Student: Which surface of the target, ferritin, does this nanobody cover?

The target sequence is MLNDKITEMLNNQINKEFFSWYLYLDISNYYANKNLDGFANWFSIQAQEEYAHAQLFLKYLLNNGEKVKLLPIAAPESSFLDFKTPLSAAFEHELFITASINEIYAEAYAQKDFKTMQFLDWFVKEQGEEEKNVDDLCKRFDLFGTDPRGLYLLDNELASRVYTAPSLVI

The starting binder is QLQLVESGGGLVQAGGSLRLSCTASSSTFAMGWFRQGPGKEREFVAYIDYSGIGIYYADSVKGRFTISRDNAKNTLYLQMNSLKSEDTAVYYCAAKESYTKDWGVWGKGTRVTVSS

Predicted starting complex, target first:
């Protein structure tokens, strides 16, 4: 049994993780339409990871005997002006998701909900890596992606990403 | 529910300065300021993304107004300098709850009156 506010926040987080999946799917489709299949692959893999993150929150609620409430997933903003803009959008989004995770963590602390804090510890670490990965991609784009030859090589590099399921066992 | 509460409006003489604040009840994604002058439609004033890197201004306020945010306090600011009579309006805080096109949440507004 979880506190009602914690249950509500976790249900809202499920929706945000599904939105992350939908956002990264949209970004992947943008790059595919521009024939940047490596970028498309990288974000397709990221979308799969976000879908898995949503499932972890779902499973946590169900394992604690709480009801899952699925909310509408909003349409992402699809007006990307150039090849850099989707990377910036992803970075801004990851910073916001980190803030969402931290808000739930702070509430769990205030409620002495240590099992929810333990569950969220994995996501706290995961968000640090998510922020770094997207920040690094933004920086590498700035260094290499602004000319056609550099963009081609960067796209080839991103094509090698493969999906790895989350390590968290619930 | 996400709520936005503006403050800092008031009466100020032309050429003066005023700082508006907007406190959100929880984290917000992008935020912005809008205004509605007497007998006019609501118009965009300024935009700031979550990190504070992406900032945009309406041409009419560029160079005079500065938008900023403090994410630790869930607070948005608008520093308004070199105020003109045409800046007289009700100023509204707005927020996006995610990376979407539409502004989902609005404050009730704070009145700014610039006298000559």
């Amino acid at each position: 049994m979880l506190n009602d506010k914690i249950t509500e926040m976790l249900n809202n987080q499920i929706n945000k993780e599904f939105f992350s999946w939908y956002l990264y799917l949209d970004i992947s489709n943008y790059y595919a339409n521009k024939n940047l299949d490596g970028f498309a692959n990288w974000f397709s893999i990221q979308a799969q990871e976000e879908y898995a993150h949503a499932q972890l929150f779902l499973k946590y609620l169900l394992n604690n005997g709480e009801k899952v409430k699925l909310l509408p997933i909003a349409a992402p903003e699809s007006s990307f002006l150039d090849f850099k803009t989707p990377l910036s959008a992803a970075f801004e989004h990851e910073l916001f998701i980190t803030a969402s995770i931290n808000e739930i963590y702070a509430e769990a602390y205030a409620q002495k909900d240590f099992k929810t804090m333990q569950f969220l510890d994995w996501f706290v670490k995961e968000q640090g890596e998510e922020e770094k990965n997207v920040d690094d991609l933004c920086k590498r784009f700035d260094l290499f992606g602004t000319d056609p030859r550099g963009l081609y090589l960067l796209d080839n590099e991103l094509a090698s990403r493969v999906y790895t399921a989350p390590s968290l066992v619930i | 529910q996400l709520q936005l509460v503006e403050s800092g409006g008031g009466l100020v003489q032309a050429g003066g300065s005023l700082r508006l604040s907007c406190t959100a009840s929880s984290s917000t994604f992008a935020m912005g300021w809008f205004r509605q002058g007497p007998g006019k439609e609501r118009e965009f004033v300024a935009y700031i993304d979550y990190s504070g890197i992406g900032i945009y201004y309406a041409d009419s306020v560029k160079g005079r107004f500065t938008i900023s945010r403090d994410n630790a306090k869930n607070t948005l600011y608008l520093q308004m300098n070199s105020l003109k009579s045409e800046d007289t309006a009700v100023y509204y805080c707005a927020a996006k709850e995610s990376y979407t096109k539409d502004w989902g949440v609005w404050g009730k507004g704070t009145r700014v009156t610039v006298s000559s």

Tutor: It covers a helical face and a neighbouring loop, where ferritin's hydrophobic Phe19, Leu95 and Phe96 lie among the acidic Glu77, Glu92 and Glu103. Numbering is sequential along each chain, with no antibody scheme, and every mutation is in the binder. However plausible, the structures and binding effects are all computed, not measured.

Student: What happens with S51N and Y99I?

Tutor: This variant is predicted to bind far more weakly than the start. Originally, binder Ser51 hydrogen-bonds to target Glu92, while binder Tyr99 rests against ferritin's Phe19, Leu23 and Ala89 and pairs backbones with Glu77. The variant cannot be placed reliably, so its contacts are unknown.

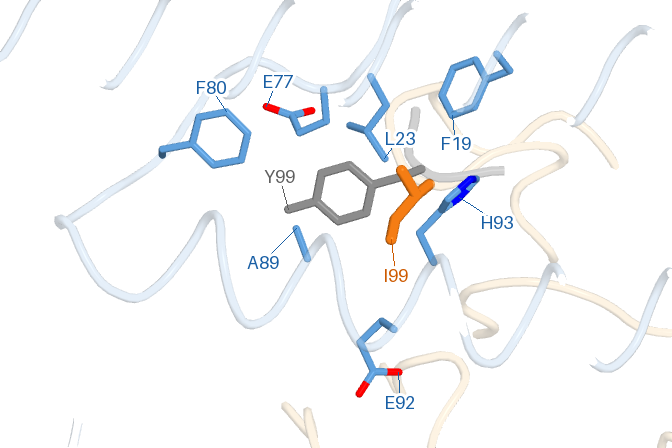
Y99I is overlaid on the earlier pose, with the old side chain gray, the new one orange and target residues, including Phe19, Leu23 and Glu77, blue. Each close-up shows one of several predicted models, with close polar atoms joined by dashes; the text counts only contacts that most of the models share.

Student: And Y50W with Y99P?

Tutor: It is far inferior to the start by the score, with no dependable pose. Binder Tyr50 normally lies against target Leu95 and Phe96, its backbone bonded to Glu92. Tryptophan adds bulk there, and proline at 99 removes a backbone hydrogen-bond donor along with the aromatic ring; either could hurt.

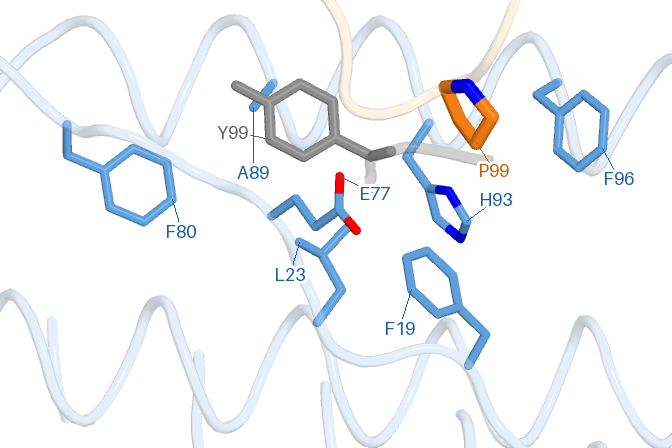
Y99P is shown near target Phe19, Leu23 and Glu77.

Student: How about S51T with E97R?

Tutor: Expect a much weaker binder, again without a trustworthy pose. Threonine adds a branch beside target Glu92, and arginine reverses the charge of binder Glu97, which only grazes target Phe96. Their effects cannot be separated.

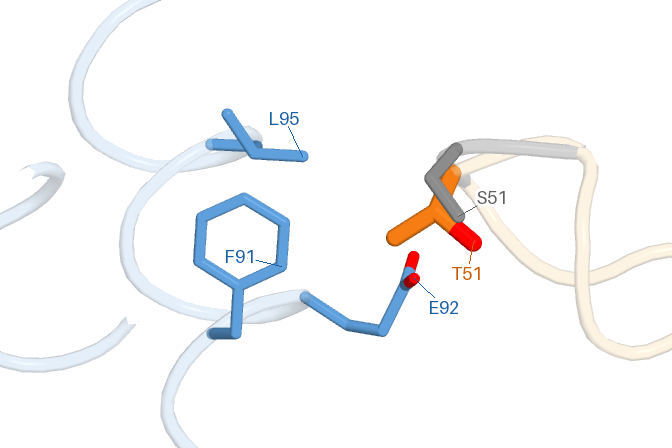
S51T is overlaid on the earlier pose beside target Phe91, Glu92 and Leu95.

Student: What do Y50S and Y99R give?

Tutor: A far poorer predicted binder than the start. Its placement is uncertain, but trading both rings for polar side chains plausibly leaves ferritin's hydrophobic patches poorly covered.

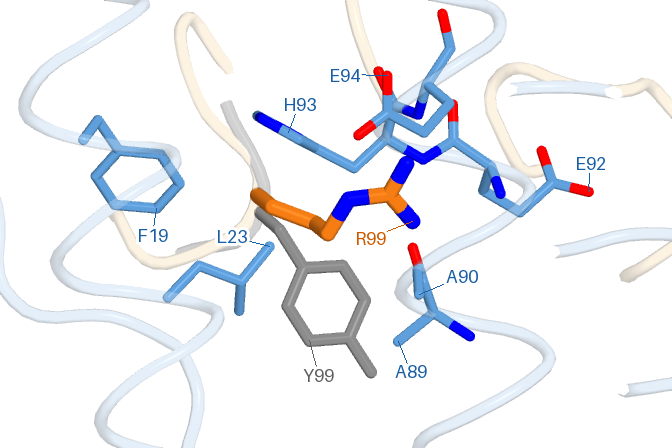
Y99R is overlaid on the earlier pose near target Phe19, Leu23 and Glu92.

Student: And Y50L alone?

Tutor: Predicted binding is far weaker, so the start remains the best design so far. This mutation alone is enough to leave the pose unresolved. Leucine is hydrophobic too, which suggests that target Leu95 and Phe96 prefer a broad, flat ring.

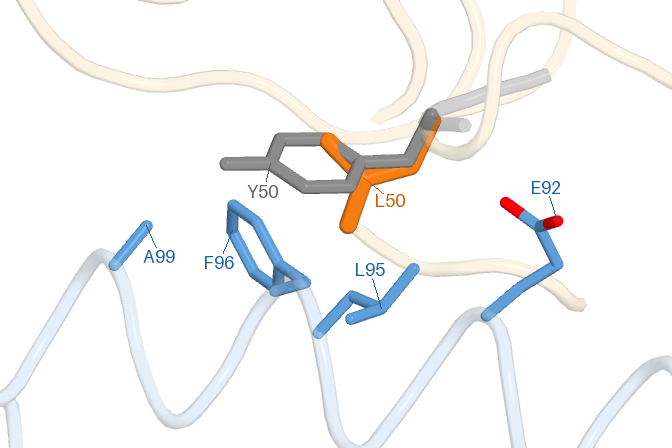
Y50L is overlaid on the earlier pose by target Glu92, Leu95, Phe96 and Ala99.

Student: What about S27L with G54N?

Tutor: This variant is superior by the score and becomes the best design so far. Binder Ser27 hydrogen-bonds to target Glu103, whereas leucine nestles against ferritin's Phe96, Ala99, Ser100 and Glu103. Binder Asn54 just brushes target Glu92, where glycine has no steady contact. Elsewhere, binder Tyr50 gains target Ala99 but loses its backbone bond, and binder Tyr99 reaches target Phe80. Leucine's packing is a plausible cause, though not an isolated one.

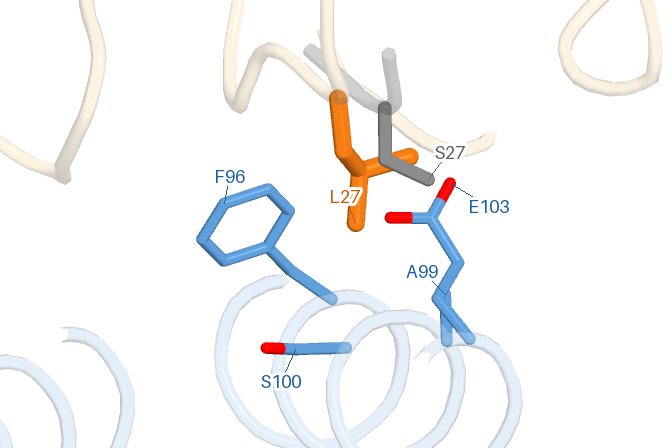
S27L is shown with target Phe96, Ala99, Ser100 and Glu103.

Student: Suppose D49K and Y50F are added to that?

Tutor: The result is predicted to bind more tightly, and both mutations carry forward. Binder Asp49 puts a negative charge beside target Glu92; lysine hardly touches that residue but presumably ends the repulsion. Binder Phe50 keeps the ring's packing and regains the backbone bond to Glu92. Either change may outweigh the contacts lost elsewhere, between binder Tyr99 and target Phe80 and between binder Lys101 and target Glu77.

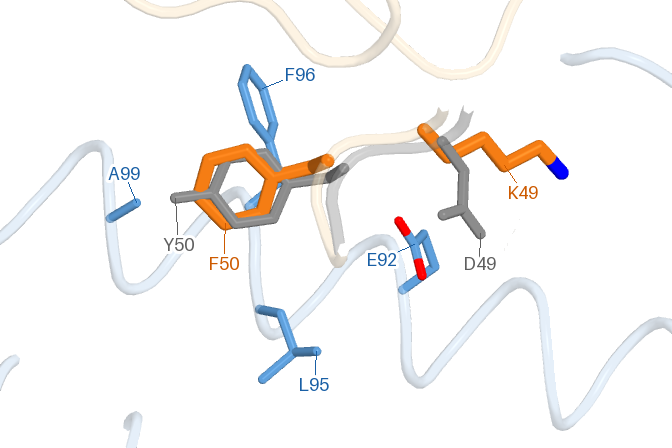
Y50F and D49K appear with target Glu92, Leu95, Phe96 and Ala99.

Student: What does S98M do?

Tutor: It is expected to make a stronger binder, now the best design so far. Serine touches only target Phe19, while methionine also reaches Lys16 and Phe96. Its long, flexible, nonpolar side chain probably fills space between the two rings. Binder Phe29 also gains target His93, and binder Lys101 returns to target Glu77.

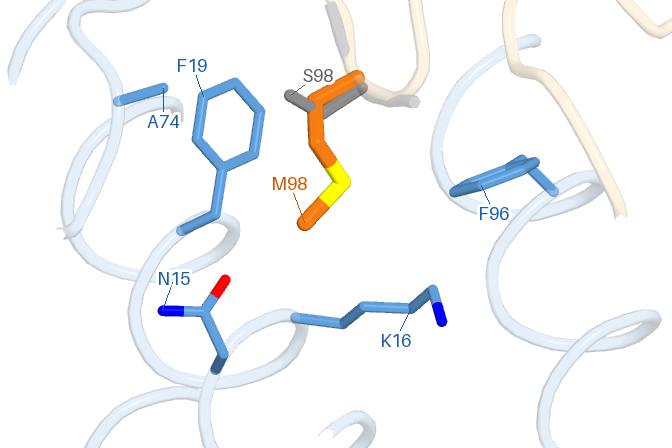
S98M is shown among target Lys16, Phe19 and Phe96.

Student: How do K49R and F50Y fare?

Tutor: The pair is inferior by the score and is not kept. Arginine leans on target Glu92 as lysine does, and tyrosine preserves the ring's packing. However, position 50 loses its backbone bond to Glu92, and binder Phe29 leaves target His93, which may explain the drop.

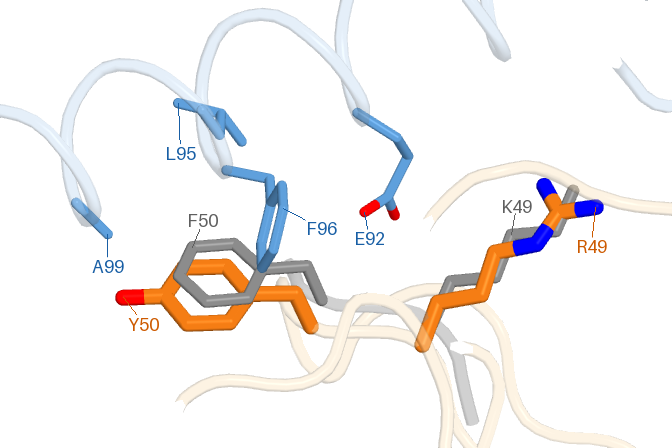
F50Y and K49R appear beside target Glu92, Leu95, Phe96 and Ala99.

Student: And K49G with F50Y?

Tutor: Predicted binding is about the same, so the best design so far stands. Glycine scarcely meets target Glu92, but binder Tyr50 keeps both its packing and its backbone bond, and binder Ile53 picks up target Phe91. Apparently tyrosine is acceptable at 50, and 49 need not be positive.

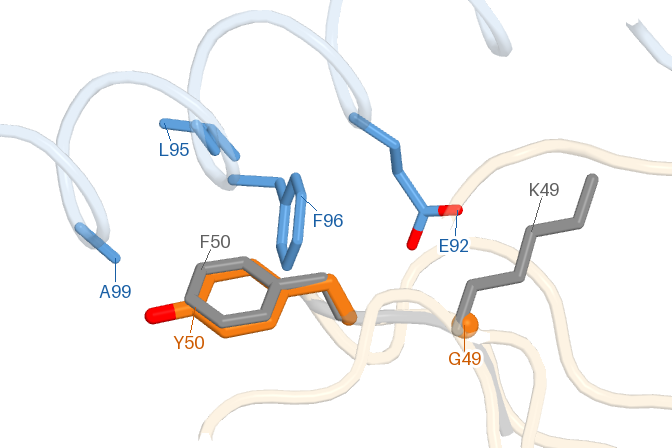
F50Y and K49G appear beside target Glu92, Leu95, Phe96 and Ala99.

Student: What of F50L with Y99R?

Tutor: That is a poorer predicted binder. Leucine retains only target Phe96. Arginine forms salt bridges with target Glu77 and Glu92 but gives up Leu23 and Phe80, and binder Ser51 loses its hydrogen bonds. The new charge pairs seem not to repay these losses.

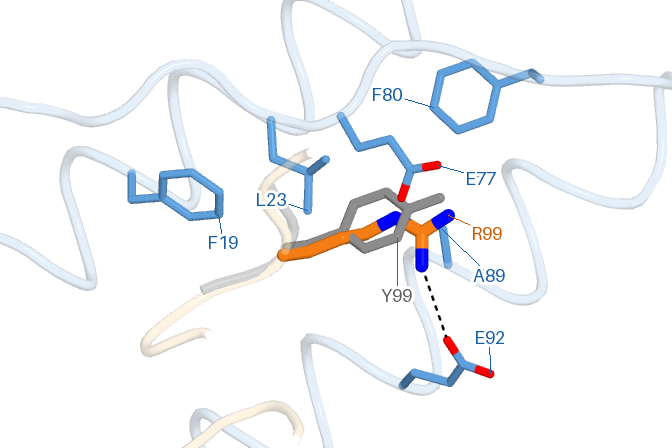
Y99R is shown with target Phe19, Leu23, Glu77, Phe80 and Glu92.

Student: How does L27E with K49H compare?

Tutor: It is predicted to bind more weakly than the best design so far. Glutamate forms a salt bridge with target Lys16 and a hydrogen bond with Ser100, but sits near the like-charged Glu103. Histidine hydrogen-bonds to target Glu92, while binder Phe50 loses its bond there and its contact with Leu95. Repulsion and a loosened ring could both contribute.

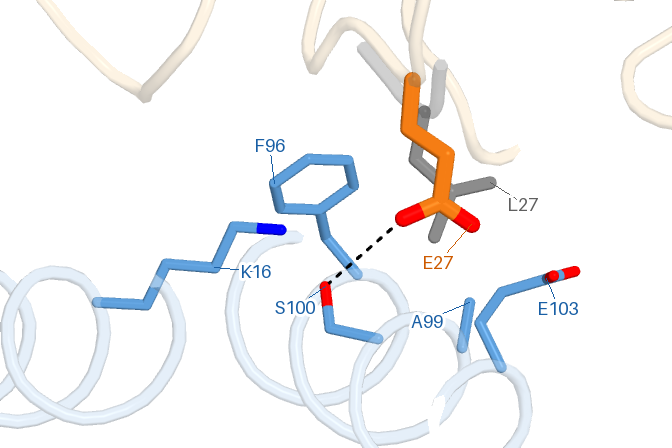
L27E is shown near target Lys16, Ser100 and Glu103.

Student: And L27H with S51F?

Tutor: By the score, it is far inferior. Histidine hydrogen-bonds to target Glu103 but lacks leucine's packing against Ala99 and Ser100. Phenylalanine touches target Leu95 in place of serine's bonds to Glu92, and binder Phe50 loses its backbone bond too. Disrupting that network may be costly, though histidine could share the blame.

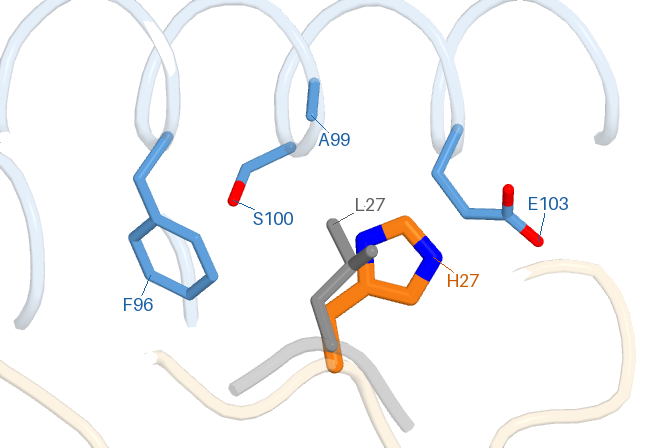
L27H is shown with target Phe96, Ala99, Ser100 and Glu103.

Student: What about L27S with K101P?

Tutor: A weaker binder is expected. Serine recovers its hydrogen bonds to target Glu103 but leaves Ala99 and Ser100, and binder Phe29 slips off target Phe96. Proline touches target Glu77 as lysine does. This fits a preference for nonpolar packing at 27, although proline may also constrain its loop.

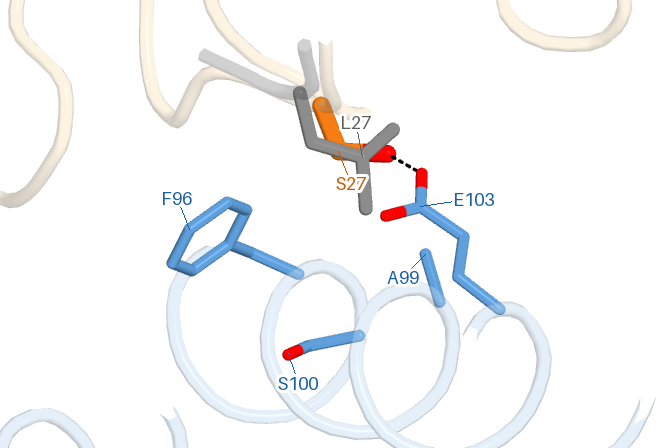
L27S is shown against target Phe96, Ala99, Ser100 and Glu103.

Student: What comes of S51L with K101R?

Tutor: The variant is inferior by the score. Leucine lies against target Glu92 and Leu95 without serine's hydrogen bonds, and binder Phe50's backbone bond goes too. Arginine exchanges contact with target Glu77 for a backbone pairing with Ala75, which apparently does not compensate.

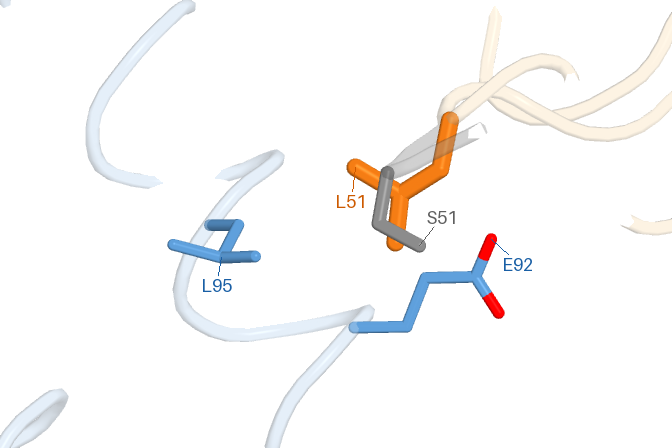
S51L is shown beside target Glu92 and Leu95.

Student: And F29V with F50L?

Tutor: Together they make a far poorer predicted binder. Binder Phe29 spans target Glu92, His93 and Phe96, whereas valine reaches only Phe96. Leucine at 50 loses target Ala99 and the backbone bond to Glu92. The smaller side chains probably cannot cover what the rings do.

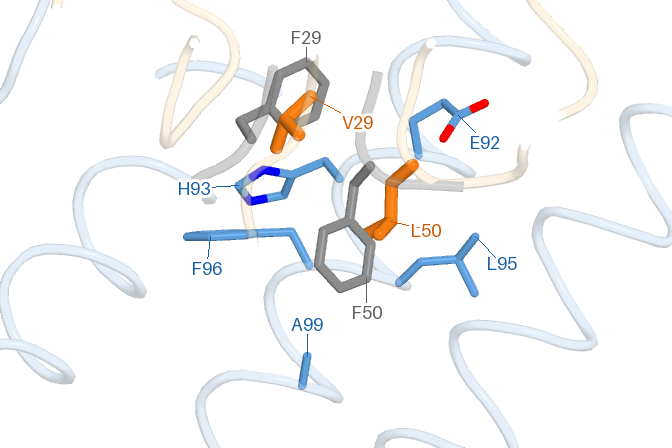
F50L and F29V appear with target Glu92, His93, Leu95, Phe96 and Ala99.

Student: What does S51R do alone?

Tutor: It is predicted to bind far more weakly. Although arginine might seem suited to target Glu92, it lies against Leu95, and serine's hydrogen bonds vanish. Binder Lys49 gains a salt bridge to Glu92 without rescuing the variant. Close hydrogen bonding from a small residue seems to matter more here than opposite charge.

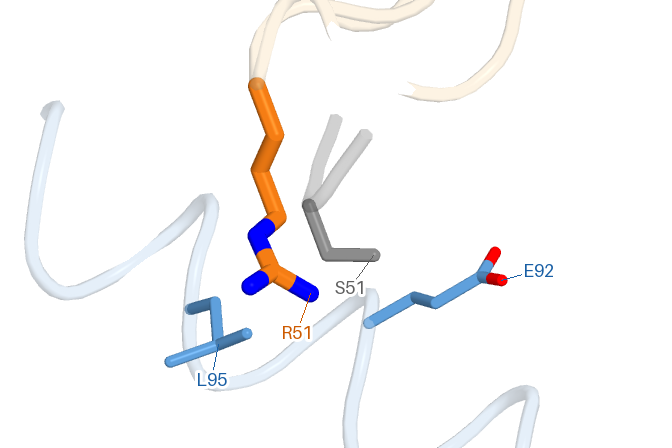
S51R is shown beside target Glu92 and Leu95.

Student: Which design is best overall?

Tutor: The one carrying S27L, D49K, Y50F, G54N and S98M. It is expected to be a far stronger binder than the start, and its interface is modelled with confidence.

Its sequence is QLQLVESGGGLVQAGGSLRLSCTASSLTFAMGWFRQGPGKEREFVAYIKFSGINIYYADSVKGRFTISRDNAKNTLYLQMNSLKSEDTAVYYCAAKEMYTKDWGVWGKGTRVTVSS

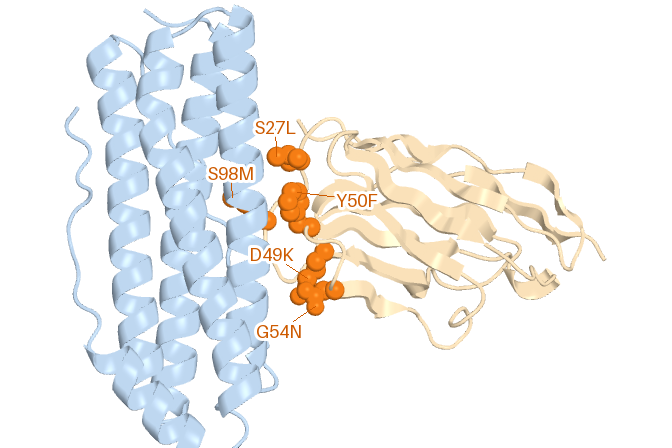
The whole final complex shows ferritin in pale blue and the binder in pale orange, with side chains that differ from the start as orange spheres.

Student: So what does this target want from a binder?

Tutor: The predictions favor broad hydrophobic coverage around a hydrogen-bonded Glu92 on ferritin. In the binder, that means aromatic rings at 29, 50 and 99, methionine at 98 to reach target Phe19 and Phe96, and probably leucine at 27. Target Glu92 is held by binder Ser51, the backbone of Phe50 and, in the final model, Asn54. Single mutations support the choices of a ring at 50, serine at 51 and methionine at 98; the rest are inferred from pairs.

The predictions argue against shrinking the rings or enlarging Ser51, and probably against acidic residues at binder positions 27 and 49, next to ferritin's glutamates. On this surface, added salt bridges do not appear to make up for lost packing and hydrogen bonds.